# Reviewing a minibinder against a YcfA family protein

This site on a YcfA family protein is crowded with lysines and arginines, with a few nonpolar side chains among them. A binder has to approach all that positive charge while competing with water for the polar groups it covers. All structures and binding effects here are computed rather than measured, and may be mistaken.

Target sequence: MVKSRRYRGNDIINSLTNKGFERKNSHHIKLILKIDGKKTPIRTKISHSDRTTEISDNIIKKIARQLSFVNSDNKIDWDSFGRFIECSMSYEEYVGYLKDRGVI

Starting binder, 84 residues: MEKDFEELFDKLMNKVPRKGVKNMSLDEIRDIYEELLEAFEKAKKNDADEDVLEDYKDQLEWLGEQYREKVKEEAEEEEEEEEQ

Predicted complex (target, then binder):
Amino acid sequence: MVKSRRYRGNDIINSLTNKGFERKNSHHIKLILKIDGKKTPIRTKISHSDRTTEISDNIIKKIARQLSFVNSDNKIDWDSFGRFIECSMSYEEYVGYLKDRGVI
Amino acid sequence: MEKDFEELFDKLMNKVPRKGVKNMSLDEIRDIYEELLEAFEKAKKNDADEDVLEDYKDQLEWLGEQYREKVKEEAEEEEEEEEQ
Repeated sequence: MVKSRRYRGNDIINSLTNKGFERKNSHHIKLILKIDGKKTPIRTKISHSDRTTEISDNIIKKIARQLSFVNSDNKIDWDSFGRFIECSMSYEEYVGYLKDRGVI
Repeated sequence: MEKDFEELFDKLMNKVPRKGVKNMSLDEIRDIYEELLEAFEKAKKNDADEDVLEDYKDQLEWLGEQYREKVKEEAEEEEEEEEQ
């Protein structure tokens, strides 16, 4: 099994908020994708304690799946997820990615 | 007691296939909608946090929209078949 990349919670939060996700501080930091001001089903959450720490492998996999970075064989699309978090995938590319998969 | 309604929400949403709701049947959408609605009503009765209740409402609204859209699409397909 390919090991996931290492990310801190703030890496995820910063990337998502730069790509149209709305941040809501609650029991967790909730991030929900909005398109043209309308909420979509694409959302994830990050615990407040994980903001400055490395996210565990299991949690990072859950985040990737919640953001719909999965292939038809149910394996995580680590390359696209990495491009997304590291800001080499644009908001428009991500929206197209989601539409191609039937998510939105 | 199911006081962790946020975890229950996550569990129910995992039933939406990874290929997306657009590839679900009407029956599949209705079944998930009904489960989510039942959980939402329980969460309200147990005074769950407002942000958790908002999560339920958002997804119920979205699933309802998907259901209605798919009903319309299937009706249009039936009309096209009758014209042939």

Each design mutates the current lead, initially this starting binder, and is compared with it. Mutations always refer to the binder.

## F40Y

F40Y is predicted to be neutral. Neither phenylalanine nor tyrosine at this helix 2 position makes steady contact with the target, so the added hydroxyl has no apparent partner there. The lead is unchanged.

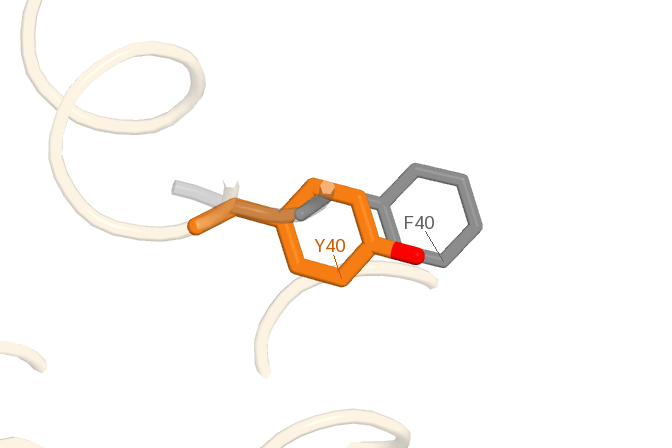
F40Y, with no target residue near enough to draw; close-ups show the old side chain in gray, the new one in orange and target residues in blue. The close-ups each come from a single predicted structure, whose polar contacts are dashed; the text counts only contacts that most of the models share.

## D51S and D58N

With D51S and D58N, predicted binding is weaker. In helix 3 of the lead, Asp51 hydrogen-bonds to target Ser26 and forms a salt bridge with Lys30, while Asp58 pairs with target Lys39 and Arg43. The variant cannot be placed reliably, so its contacts are unknown. Lost negative charge is a plausible cause, and the pair is dropped.

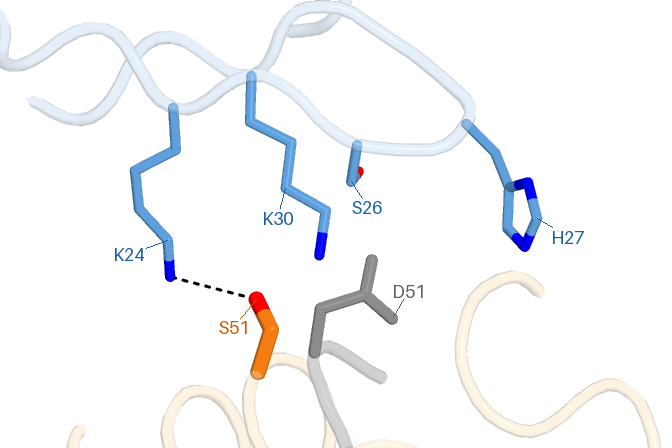
D51S near target Lys24, Ser26, His27 and Lys30.

## Q59V

Q59V is predicted to bind more tightly. Glutamine and valine at this helix 3 position each rest against target Pro41, but valine offers a wholly nonpolar surface, probably a better match for the proline ring. In helix 1, binder Glu6 gains packing against target Lys45, and binder Phe9 against Arg43. This becomes the current lead.

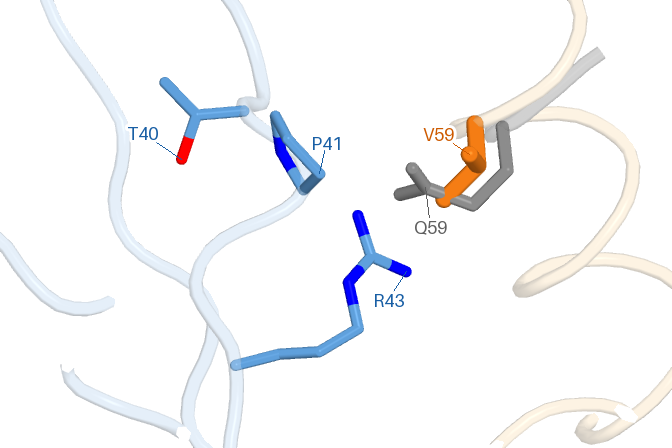
Q59V with target Thr40, Pro41 and Arg43.

## W62F

W62F is predicted to diminish binding. The smaller ring in helix 3 still meets target Pro41, as tryptophan does, while binder Glu6 loses its packing against target Lys45. Phenylalanine may cover this patch less fully, though the contacts offer no clear explanation. Trp62 stays.

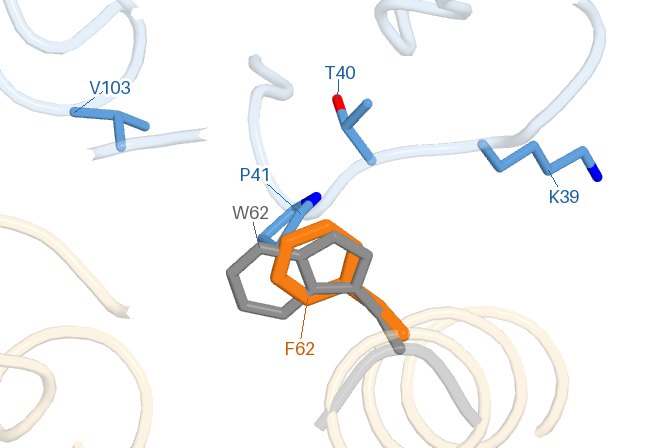
W62F beside target Lys39, Thr40, Pro41 and Val103.

## D55S and D58Q

Together, D55S and D58Q are predicted to be strongly deleterious. In the lead's helix 3, Asp55 forms salt bridges with target Lys30 and Arg43, and Asp58 with Lys39 and Arg43. No trustworthy binding arrangement emerges for the variant. Neutral side chains probably leave this basic cluster short of partners, although the individual effects cannot be separated. The aspartates are kept.

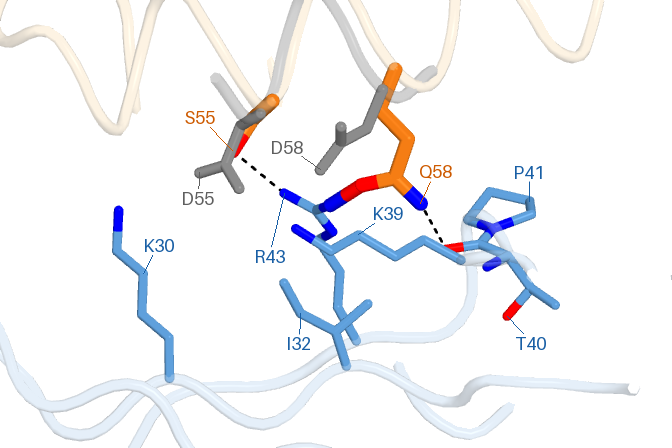
D55S and D58Q facing target Lys30, Lys39 and Arg43.

## N14D and P17L

N14D with P17L is predicted to bind much more tightly. In helix 1, Asn14 has no steady partner, whereas Asp14 forms a salt bridge with target Arg65. Pro17 only grazes target Val103, while Leu17 lies against Gln66 and Ser68. Binder Arg18 gains packing on target Val70, though binder Glu6 loses packing on Lys45 and Asp10 loses its salt bridge to that lysine.

A new charge pair, fuller packing and removal of a proline from a helix could each contribute. Both mutations enter the current lead.

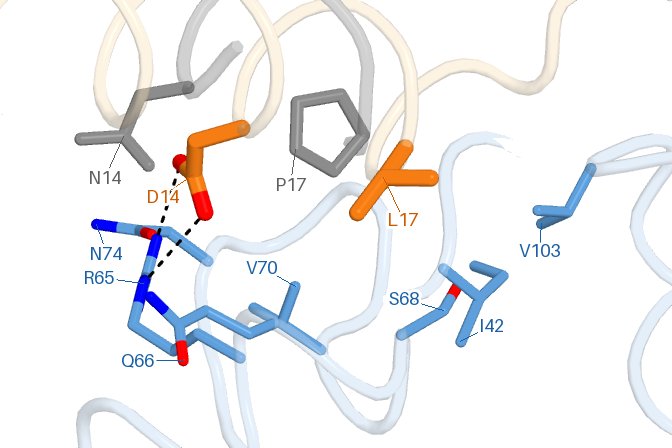
N14D and P17L near target Arg65, Gln66, Ser68 and Val103.

## D51Y and D55Y

The design with D51Y and D55Y is predicted to bind more weakly. Tyr51 keeps the packing against target Lys30 and trades a hydrogen bond to Ser26 for one to Lys45. Tyr55 leans on target Arg43 without Asp55's salt bridges to Lys30 and Arg43, and binder Asp58 loses its packing on Arg43. Aromatic contact seems a poor substitute for charge here, and the lead stands.

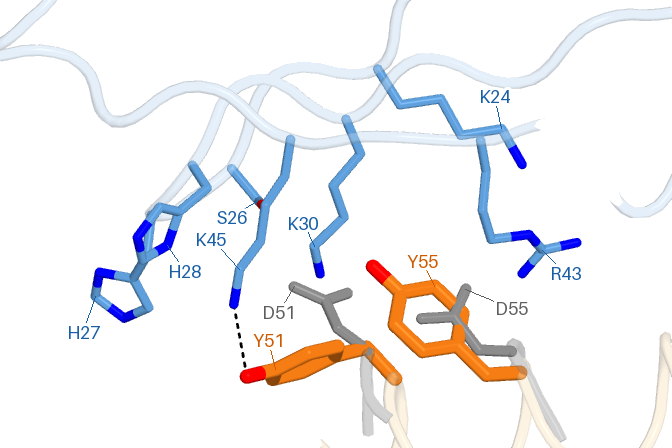
D51Y and D55Y among target Ser26, Lys30, Arg43 and Lys45.

## D10L and L17R

Predicted binding weakens with D10L and L17R. In helix 1, Asp10 now pairs with target Lys62, and leucine gives up that salt bridge to touch Gln66. Arg17 keeps Leu17's contacts with target Gln66 and Ser68 and adds a hydrogen bond to the Arg65 backbone. Binder Arg18 loses contact with target Val70 and moves away from Arg65. Making the helix more positive against a basic surface may outweigh the new bond. Neither mutation is kept.

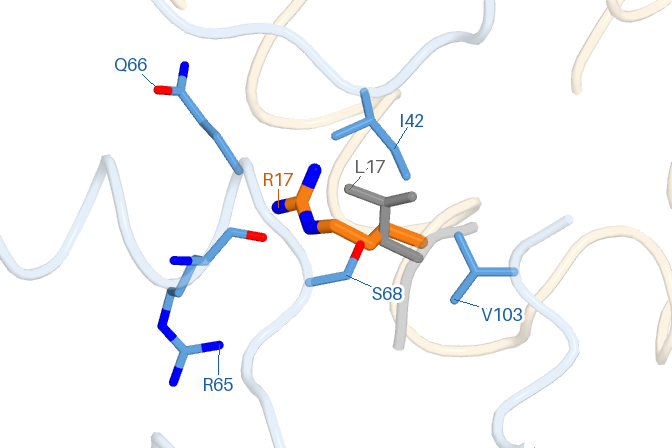
L17R beside target Arg65, Gln66 and Ser68.

## D14P and L17F

D14P plus L17F is predicted to diminish binding sharply. Pro14 touches target Arg65 but cannot form Asp14's salt bridge. Phe17 leaves target Gln66 and contacts Pro41, Ile42, Ser68 and Val103. Binder Glu6, Phe9 and Asp10 gain contacts with target Lys62 or Gln66, while binder Asn23 loses its hydrogen bond to the Arg101 backbone.

Proline may distort helix 1 as well as removing a charge, so phenylalanine cannot be judged separately. The lead keeps Asp14 and Leu17.

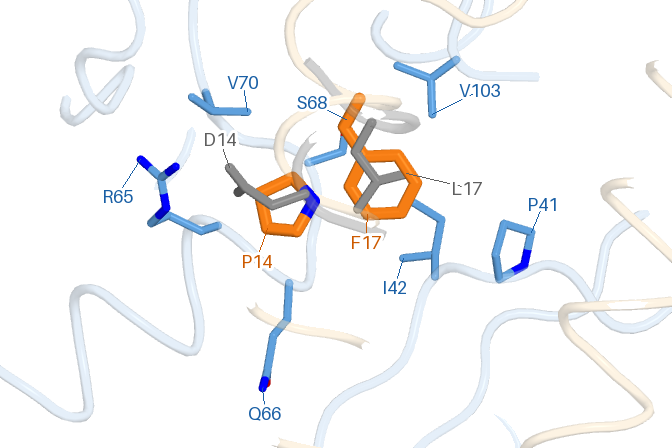
D14P and L17F with target Pro41, Ile42, Arg65, Ser68 and Val103.

## D51E and E54L

D51E and E54L leave predicted binding about the same. Glu51 retains the hydrogen bond to target Ser26 and leaves Lys30, reaching His28 and forming a salt bridge with Lys45. Nearby in helix 3, Glu54's salt bridges to target Lys24, Lys30 and Lys39 give way to Leu54's faint contact with Lys24 and Arg43. Either the gains offset the losses or these salt bridges contribute little. The lead does not change.

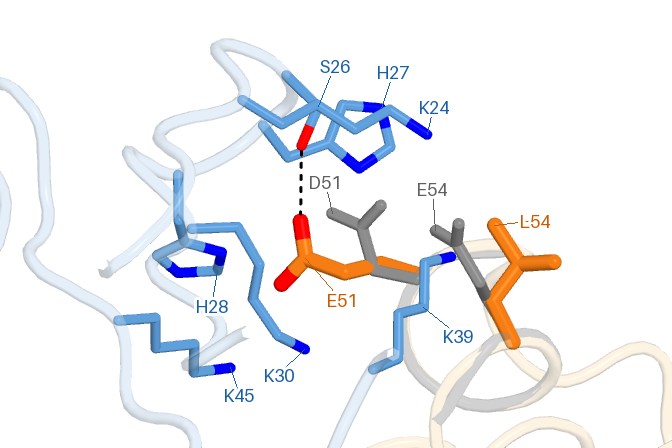
D51E and E54L near target Lys24, Ser26, His28, Lys30, Lys39 and Lys45.

## G20L and E54K

Predicted binding is far weaker with G20L and E54K. The lead's loop residue Gly20 just brushes target Arg101, Gly102 and Val103, while Glu54 pairs with Lys24, Lys30 and Lys39. The variant's placement is too uncertain to read contacts from. Lys54 could repel those lysines, a penalty leucine would escape, and Leu20 could crowd or stiffen the loop. Both are discarded.

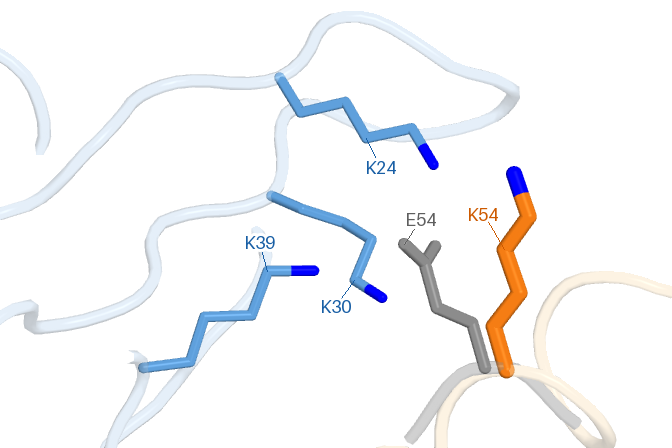
E54K, with the variant laid onto the earlier design's pose, near target Lys24, Lys30 and Lys39.

## E6N and D49L

The combination of E6N and D49L is predicted to be neutral. In helix 1, Glu6's salt bridge to target Lys45 becomes a hydrogen bond from Asn6. In the loop before helix 3, Leu49 rests on target His27, which Asp49 hardly reaches. Binder Asp51 loses its contacts with target Ser26 and Lys30, suggesting some tolerance along this edge. The lead is retained.

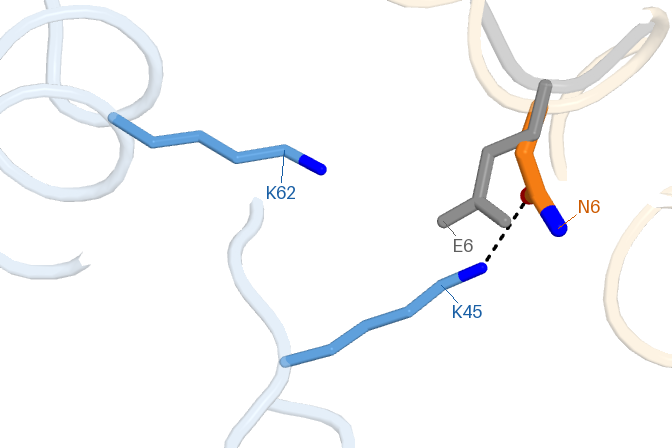
E6N beside target Lys45 and Lys62.

## D58E

D58E makes little difference to predicted binding. Glutamate preserves the salt bridges to target Lys39 and Arg43, while its packing shifts from Arg43 to Lys39. These flexible partners appear to accept a longer side chain with the same charge. Asp58 remains.

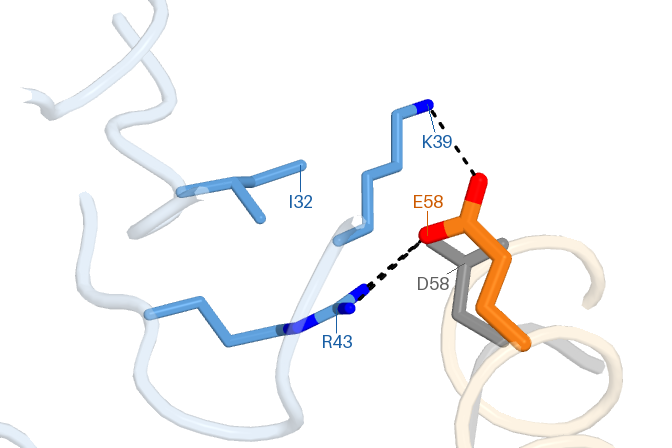
D58E with target Ile32, Lys39 and Arg43.

## M13V and A48V

M13V with A48V is predicted to boost binding. In helix 1, Val13 sits against target Pro41, as methionine does, and neither alanine nor valine at loop position 48 steadily touches the target. Binder Arg18 leaves target Asn74, packs against Arg65 and hydrogen-bonds to its backbone. Binder Leu17 loses contact with target Ser68, and Asp58 loses its salt bridge to Lys39.

The smaller residue at 13 may let helix 1 settle differently, but the contacts do not show which mutation matters. Both join the current lead.

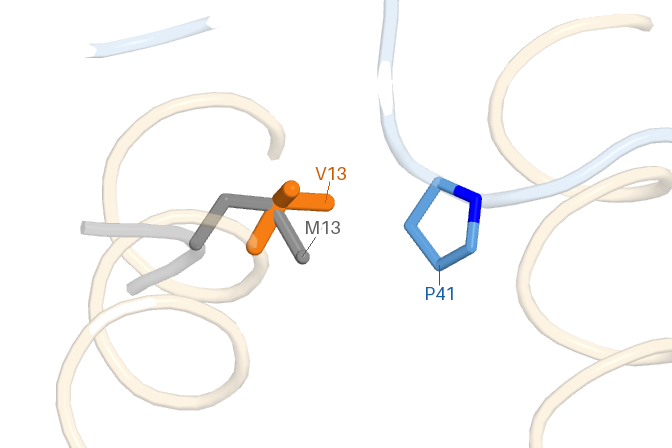
M13V against target Pro41.

## D10E and W62F

D10E with W62F is predicted to bind about as tightly as the current lead. Glu10 keeps the salt bridge to target Lys62 and also reaches Lys45. Phe62 holds on to target Pro41 but exchanges tryptophan's Thr40 contact for Ile104, and binder Asp58 pairs with target Lys39 again. W62F alone is predicted to be deleterious in an earlier lead, so Glu10 may be compensating, or the intervening mutations may ease the cost. Neither is adopted.

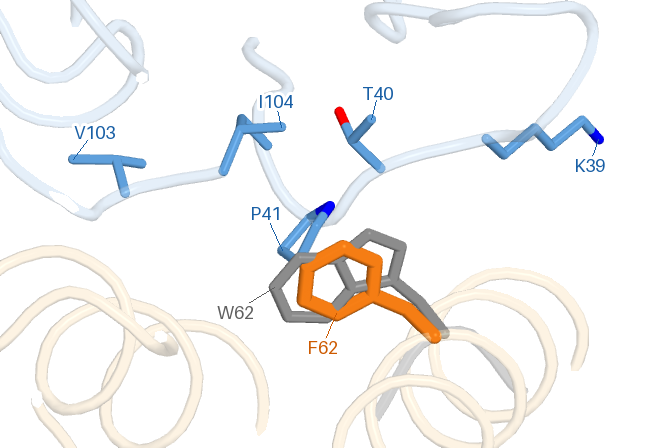
W62F near target Thr40, Pro41 and Ile104.

## E76A

E76A has no appreciable effect on predicted binding. This helix 3 position makes no steady target contact as glutamate or alanine, suggesting that a charge away from the interface matters little. The lead keeps Glu76.

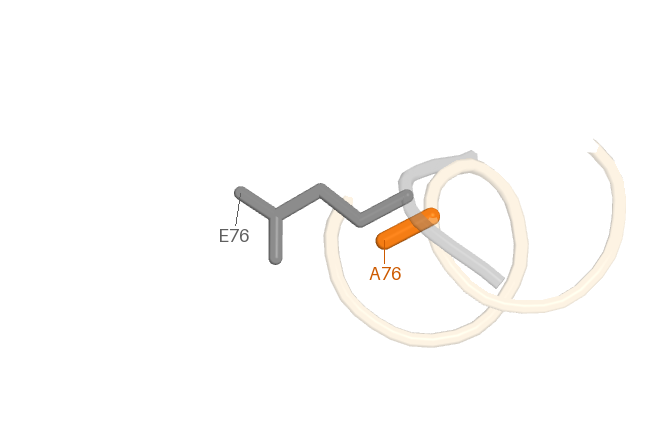
E76A, with no target residue close enough to draw.

## What the predictions favor

The best design carries M13V, N14D, P17L, A48V and Q59V. It is predicted to bind much more tightly than the starting binder, with a confidently modelled interface.

Final sequence: MEKDFEELFDKLVDKVLRKGVKNMSLDEIRDIYEELLEAFEKAKKNDVDEDVLEDYKDVLEWLGEQYREKVKEEAEEEEEEEEQ

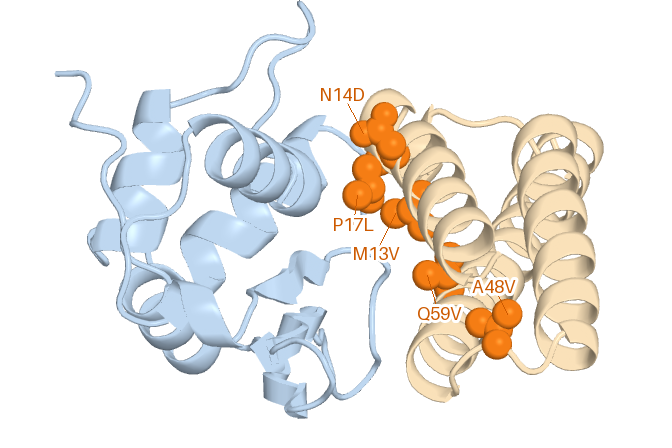
The final complex, with the target in pale blue, the binder in pale orange and side chains that differ from the start as orange spheres.

The predictions favor a nonpolar center around target Pro41, formed by binder Val13, Val59 and Trp62, with Leu17 against neighboring Ile42. Valine is preferred over glutamine at 59, and tryptophan is the safer ring at 62. The binder's loop at 21 to 23 adds hydrogen bonds to the backbone of target Arg101 and Gly102.

Around that center, they favor acidic side chains: binder Asp55 and Asp58 toward target Lys30 and Arg43, Asp14 toward Arg65, and Asp10 toward Lys62. Glutamate also serves at 58, while positions 6, 49 and 54 appear more forgiving of neutral residues.

They disfavor neutralizing 58 together with 51 or 55, paired tyrosines at 51 and 55, proline at 14, and positive charge at 17 or 54. Each of these warnings rests on a double mutation, so the cost of any single substitution remains uncertain.